Q: A tryptophan on a helix marks this site on the target, a DUF4304 domain-containing protein from Flavobacteriales. The binder is a nanobody, numbered sequentially rather than by an antibody scheme.

Target: MKPNQYLFEKFKNLLNEEFSQEINKYEDGNHLTIADTGFWISVDDKELIIGFGLNHTHYNFDYDSMEDAIDTFFLLLTKKKKITDYSKGSRIFKTKVEIEVDNEELINLGTTATFPLKFWKKTELKTSYSNELLKTEKVTEQWKELINYAQHYV

Starting nanobody: QVQLVESGGGLVQPGGSLRLSCAASGSISRFVRMGWYRQAPGEQRESVASMNSDGETKYADSVKGRFTISRDNAKNTVALQMNSLKPEDTAVYYCHAVKPKTFDLGSYWGQGTQVTVSS

A model of the two together, with the target as the first chain:
């Protein structure tokens, strides 16, 4: 089993166990959302994708770190998030997801951006927040299992 | 495995300049903060300059106005331009980079490059 598929299946199993009725599945089970949270994951032949709202990161494990994908998945689940959307003329062109660590320090977990179609208009910002969806303590063993897999993958 | 590799150290006279560079070797990965620390003999390692992923910079008071940190995101490198060097700047300079991990902030260090400022 390719590492993108393996990690997706492990993530799917955890999400089903913890969120059950709140999981929506699409694309023959290759795309999952947690309802009303913004959190989603997706897989195809080449890539694992982890997202929050419009923000997302693509992982191709020929080039990308499995440990980074594992940590992104668990950080999005277990940390309070600040989401900043940047718009021009009511169209969002950039979104940033920051996680809150240690007494309100913010760490940028990812920025997704496109070219602003109405570049001459004033940039407007909209901030929203999402609380942790799971406690970090509840996922320690699953995290250890996946990190061990990543460290021993040839 | 990502490793940080420093270059650009050396011997320079007081008032001189050096430019340090740090590059990631191996697979490219994203760091949320990159910067420079230094350690003189018999002293604790101290922060010199840092830049986060938004481009915000911080400098030690002792180097403000003389040192400039820059980052090339396309090359995943960070550089430190050191001007008006003083004997007090003599130290081993370490590249430092940070990525978030689930249980802590992951920290990566280079092996260091010697900077010696001597009259």
């Amino acid at each position: 089993m390719k590492p993108n598929q393996y990690l997706f299946e492990k993530f799917k199993n955890l999400l089903n166990e913890e969120f059950s009725q709140e999981i929506n599945k699409y694309e023959d089970g290759n795309h999952l959302t947690i309802a009303d949270t913004g959190f989603w994951i997706s897989v195809d032949d080449k890539e694992l994708i982890i997202g929050f709202g419009l923000n997302h990161t693509h992982y191709n494990f020929d080039y990308d770190s499995m440990e980074d994908a594992i940590d992104t998945f668990f950080l999005l689940l277990t940390k309070k998030k600040k989401i900043t959307d940047y718009s021009k003329g009511s169209r969002i062109f950039k979104t940033k997801v920051e996680i809150e660590v240690d007494n309100e320090e913010l760490i940028n977990l990812g920025t997704t951006a496109t070219f602003p179609l109405k570049f001459w208009k004033k940039t407007e910002l909209k901030t929203s927040y999402s609380n942790e969806l799971l406690k970090t303590e509840k996922v320690t063993e699953q995290w250890k299992e996946l990190i061990n897999y990543a460290q021993h993958y040839v | 495995q990502v490793q940080l590799v420093e270059s650009g150290g050396g011997l320079v006279q007081p008032g001189g300049s050096l430019r340090l560079s740090c590059a990631a070797s191996g697979s490219i990965s994203r760091f949320v903060r990159m910067g420079w620390y230094r350690q003189a003999p018999g002293e604790q390692r101290e922060s010199v300059a840092s830049m986060n992923s938004d481009g915000e910079t911080k400098y030690a008071d002792s180097v403000k106005g003389r040192f400039t940190i820059s980052r090339d995101n396309a090359k995943n490198t960070v550089a430190l331009q050191m001007n008006s060097l003083k004997p007090e700047d003599t130290a081993v300079y370490y590249c430092h980079a940070v990525k978030p991990k689930t249980f802590d902030l992951g920290s990566y260090w280079g092996q260091g490059t010697q900077v010696t400022v001597s009259s």

How do they meet?

A: The binder's CDR3 loop lies against that tryptophan, W143, and reaches I107 on a target strand. Binder R33, D54 and K99 form salt bridges with target E105, K96 and D68, respectively. All structures and outcomes here are model predictions, and experiments might show otherwise.

Q: What happens with P100A and T102H in CDR3?

A: P100 rests on target L75 and I107, while T102 touches target F74 and hydrogen-bonds to D71 and W143. The variant ranks worse. The model cannot place it reliably, and neither change can be blamed alone.

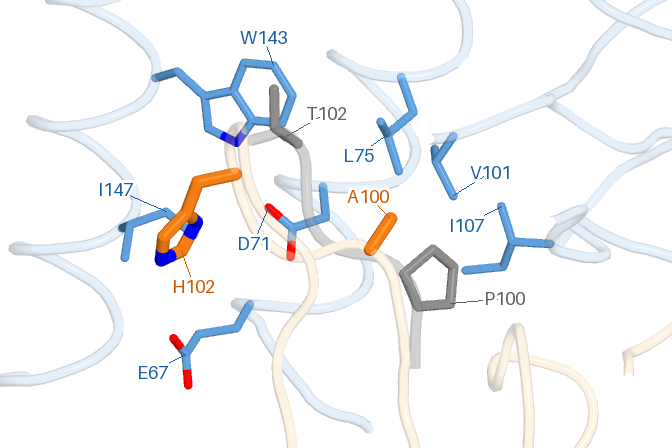
P100A and T102H near target D71, I107 and W143, with old side chains gray, new ones orange and target residues blue. The close-ups each come from a single predicted structure, whose polar contacts are dashed; only those that persist from model to model count as bonds in the text.

Q: And S29N, F103V and L105Y?

A: S29, in CDR1, grazes target D68. In CDR3, F103 lies against target T136, T140 and W143, and L105 against target I107. This trial ranks far worse, with no dependable pose. Valine may be too short to reach the helix, though the other changes could also matter.

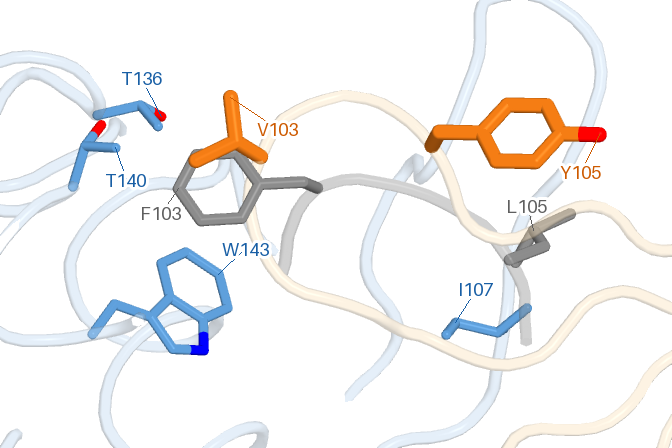
F103V and L105Y beside target I107, T140 and W143.

Q: What about F31L, V32L and T102R?

A: In CDR1, F31 has no lasting contact and V32 touches target I107; T102 bonds to target D71 and W143. By the model, binding is far less likely. The placement is uncertain, but arginine plausibly fits poorly among the aromatic rings around binder position 102.

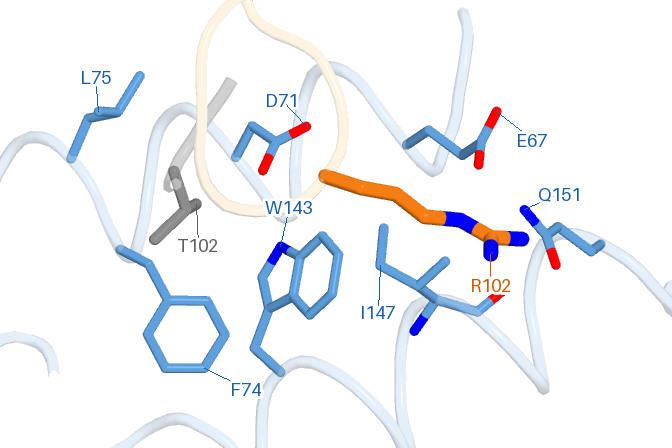
T102R laid onto the earlier pose, near target D71, F74 and W143.

Q: How do S27Q, P100L and K101R fare?

A: S27, in CDR1, has no steady partner, P100 sits on target L75 and I107, and K101 leans on target D71. The result ranks worse, so the start remains the best design so far. No trustworthy pose emerges to explain why.

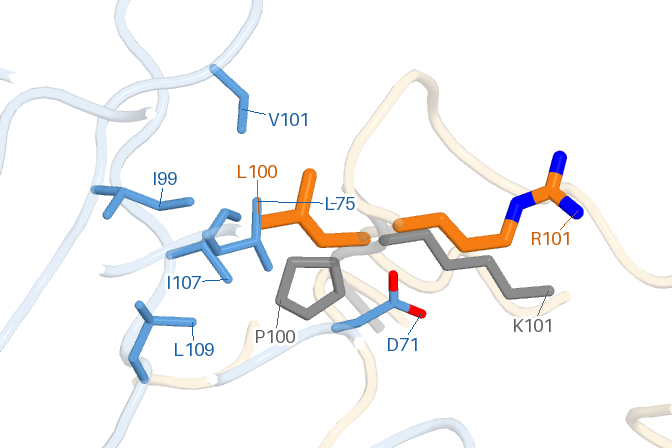
P100L and K101R beside target D71, L75 and I107.

Q: What do V32N, T102L and F103L do?

A: They replace the valine on target I107, the threonine bonded to target D71 and W143, and the phenylalanine on the tryptophan's helix. This ranks better, and all three are kept. N32 still touches target I107, L102 meets target F74, T78, T136 and W143, and L103 covers target T140 and W143. Binder I28 gains backbone hydrogen bonds with target Y63 and S65, while R33 loses its salt bridge. Nonpolar packing may repay the lost threonine bonds, but no change is isolated.

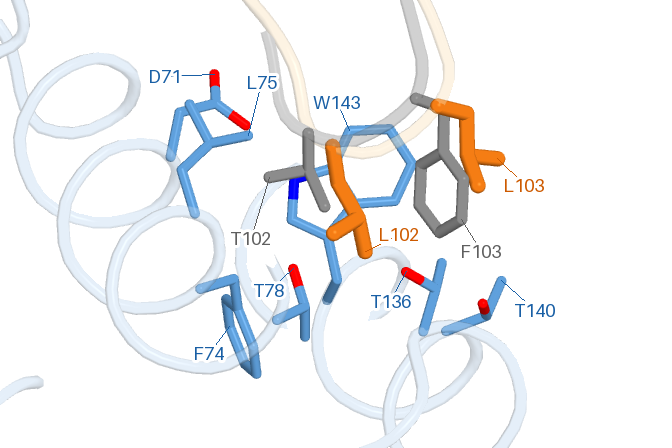
T102L and F103L among target F74, T78, T140 and W143.

Q: From there, N32Y and L105I?

A: Both old residues contact target I107. The pair ranks better and carries forward. Y32 stays on target I107, I105 only brushes it, and binder I28 adds packing against target Y63. The broad tyrosine ring may cover the strand better, though isoleucine could contribute too.

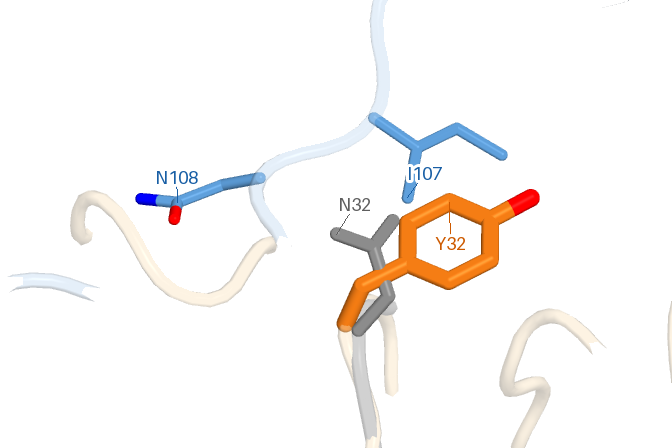
N32Y beside target I107 and N108.

Q: What comes of P100A, L102H and L103I?

A: P100 touches target L75, I99 and I107, and both leucines lie against target W143. The model finds this design far less likely to bind. Its pose shifts: A100 moves to target D71, H102 to target I147 with a backbone bond to W143, and I103 adds target K144. Binder S27 and I28 lose contacts. Losing nonpolar anchors probably lets CDR3 slide.

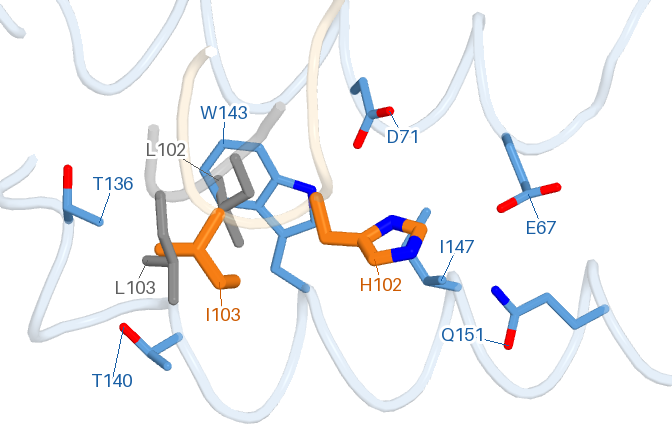
L102H and L103I near target W143 and I147, with the old binder laid onto the new pose.

Q: And Y32N with P100A?

A: Both old side chains touch target I107, the proline also reaching L75 and I99. This ranks far worse. N32 hydrogen-bonds to the backbone of target N108, but A100 retains only target I107, and binder I28 leaves target Y63. The lost packing seems to outweigh new polar contacts in this setting.

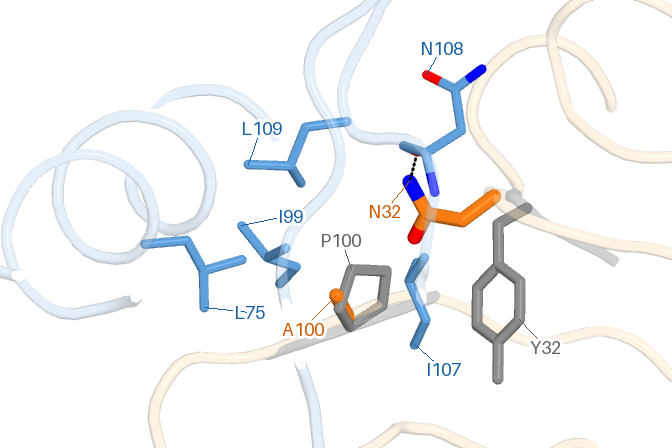
Y32N and P100A near target L75, I107 and N108.

Q: What about S27M, K101M and L102W?

A: S27 rests on target S65, K101 on target D71, and L102 between target F74 and W143. The variant ranks worse. W102 makes extensive contacts with both helices and M27 meets target D62, Y63 and D64, yet M101 hardly reaches the target and L103 loses target T140. Removing a positive charge near target D71, or crowding L103, may be the cost.

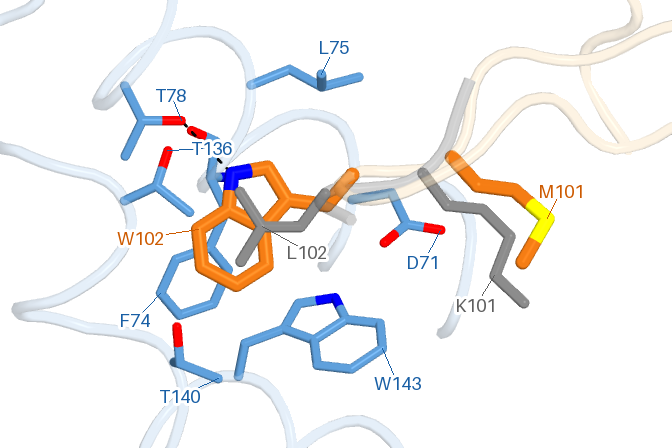
K101M and L102W among target D71, F74, T140 and W143.

Q: What does N52E do alone?

A: N52, in CDR2, has no consistent contact. With glutamate the design is more likely to bind, by the model, and becomes the best design so far. E52 lies against target N108, binder Y32 gains target T72 and L109, and R33 regains its salt bridge to target E105, although S27 and I28 lose contacts. The benefit may come from better seating along the strand.

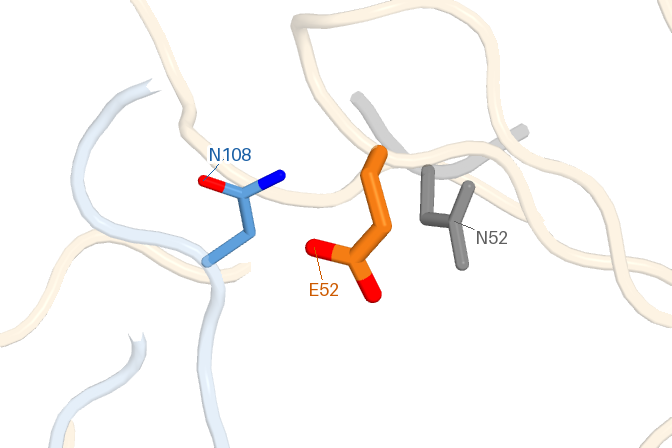
N52E beside target N108.

Q: With E52 in place, what about L102H?

A: L102 here contacts target T78, T136 and W143. Histidine ranks far worse. The binder shifts, H102 ends up on target I147, and P100 loses target I99 and I107. This version of the loop apparently cannot seat a polar ring where leucine sits.

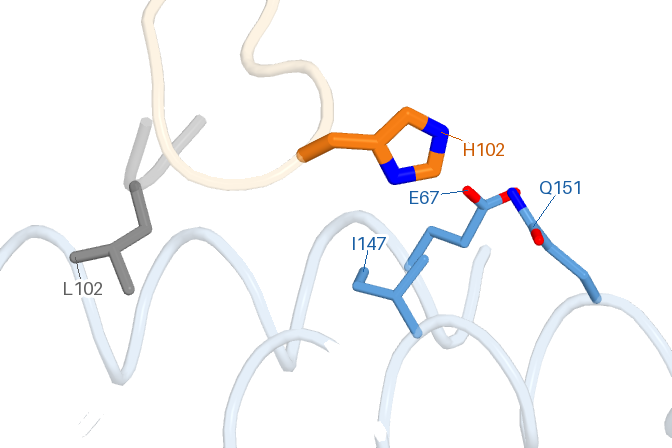
L102H near target E67, I147 and Q151, with the old binder laid onto the new pose.

Q: And Y32N, P100A and L102H together?

A: Y32 hydrogen-bonds to target T72 and touches I107 and L109. P100 contacts target L75, I99 and I107, and L102 target T78, T136 and W143. The combination ranks better and is carried forward.

H102 now nestles among target F74, T136, T140 and W143, hydrogen-bonding to T140 and the backbone of T136, while its own backbone bonds to target D71. N32 bonds to the backbone of target N108, and A100 touches target I107. Histidine alone ranks far worse, as does the other pair before E52 is present, so the changes appear to depend on their context. Perhaps smaller residues at 32 and 100 let histidine reach its polar partners.

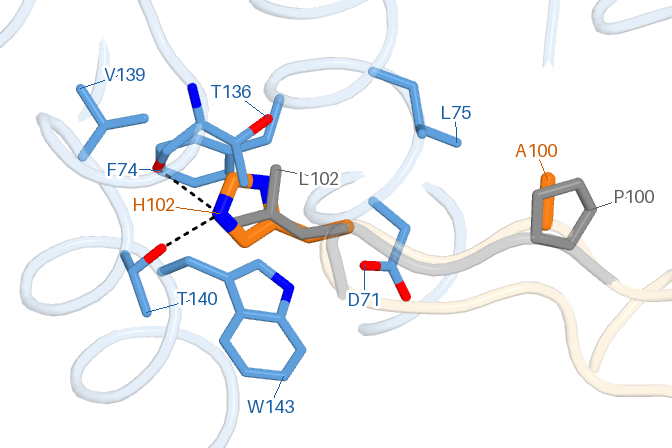
L102H and P100A among target D71, F74, T136, T140 and W143.

Q: What happens with L103F?

A: L103 sits on target T140 and W143. Restoring the starting phenylalanine ranks far worse. F103 keeps both partners and adds target K144, but H102 trades target F74 for I147, and binder A100 and K101 lose their packing. The larger ring seems to push its neighbours out of place.

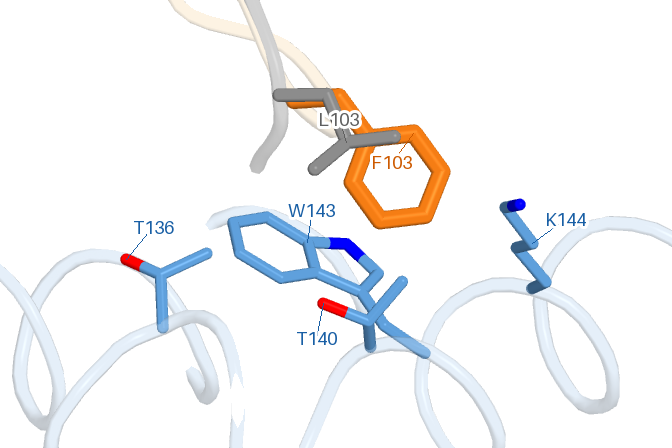
L103F beside target T140, W143 and K144.

Q: How about E56T and I105V?

A: E56, in CDR2, forms a salt bridge with target K96, and I105 lies on target V101 and I107. Predicted binding becomes far less likely. T56 finds no stable partner, V105 touches target K79 and V101, and in the shifted pose CDR1 loses its bonds to target D68. Either the missing charge or the shorter nonpolar side chain could be responsible.

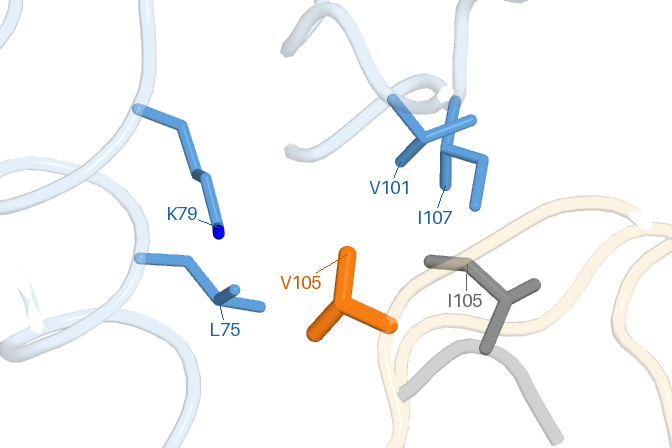
I105V near target K79, V101 and I107.

Q: And N32A by itself?

A: N32 touches target I107 and bonds to the backbone of N108. Alanine ranks far worse. It only skims those residues, and binder I28 loses target S65. A methyl group cannot make that hydrogen bond, which suggests that asparagine's reach and polarity matter here.

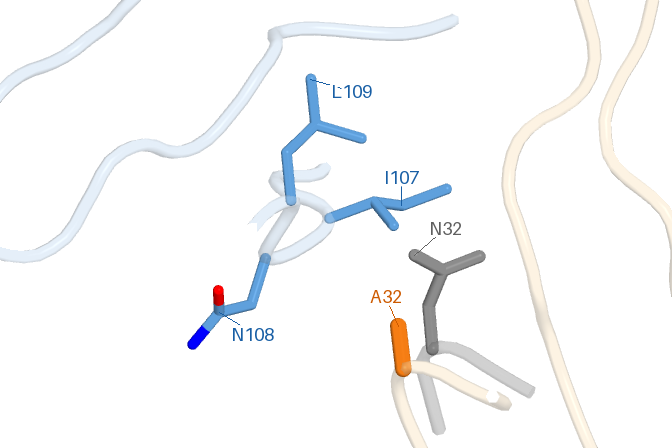
N32A beside target I107, N108 and L109.

Q: What follows from V98Y, K101F and H102Y?

A: V98, in CDR3, grazes target I107, K101 touches target D71, and H102 sits between the helices. By the model, this variant is far less likely to bind. Y98 meets target I107 and Y102 keeps the bonds to target T136 and T140, but F101 makes little contact, binder R30 loses target D68, and L103 loses target T140. Added bulk or the lost lysine charge may unsettle the fit.

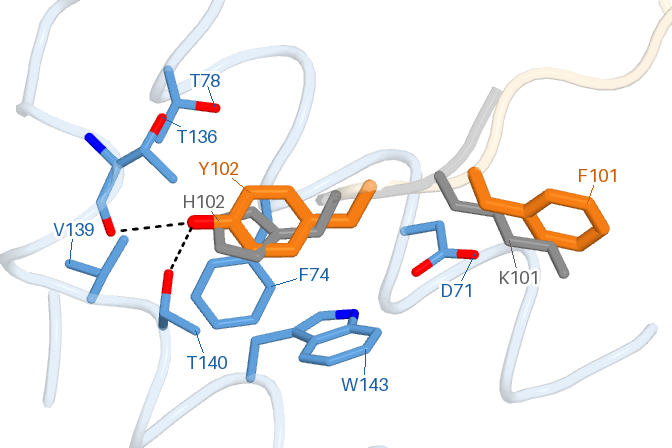
K101F and H102Y among target D71, F74, T140 and W143.

Q: What about N32Q, D54E and L103R?

A: N32 bonds to the backbone of target N108, D54 in CDR2 bonds to target N108 and T111, and L103 covers target T140 and W143. The trial ranks far worse, and no reliable pose results. Longer side chains might overshoot their partners on the strand, and arginine brings charge to a largely nonpolar contact.

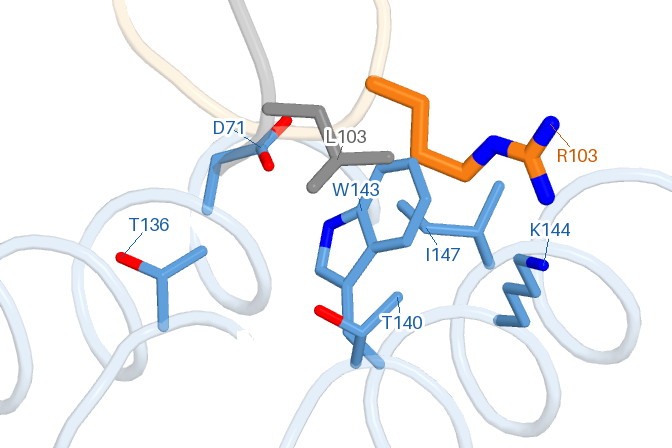
L103R laid onto the earlier pose, near target T140, W143 and K144.

Q: Which design is best overall?

A: The one carrying V32N, N52E, P100A, T102H, F103L and L105I relative to the start. It ranks far better than the starting nanobody, and the model is confident in its interface.

Final nanobody: QVQLVESGGGLVQPGGSLRLSCAASGSISRFNRMGWYRQAPGEQRESVASMESDGETKYADSVKGRFTISRDNAKNTVALQMNSLKPEDTAVYYCHAVKAKHLDIGSYWGQGTQVTVSS

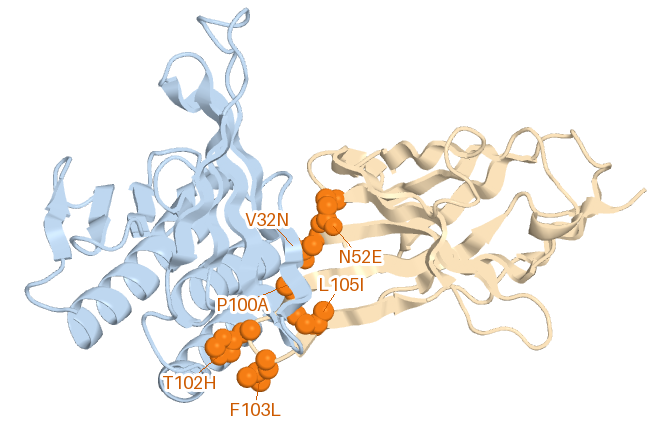
The final complex, with the target pale blue, the binder pale orange and side chains that differ from the start as orange spheres.

Q: So what does this target want from a binder?

A: The predictions favor a closely fitted CDR3 against target F74, T140 and W143. Binder position 103 prefers leucine to phenylalanine. Position 102 takes leucine or a hydrogen-bonding histidine, the latter favored only alongside N32 and A100 in a design carrying E52.

Along the strand, they favor modest nonpolar side chains, A100 and I105, against target I107, with polar N32, E52 and D54 around target N108. The favored design also pairs binder R33, E56 and K99 with target E105, K96 and D68, and keeps K101 beside target D71.

They disfavor trimming position 32 to alanine, and combinations that put arginine or extra aromatic bulk at positions 101 to 103. A side chain that gains contacts can cost its neighbours theirs, so each change is best judged across the whole interface.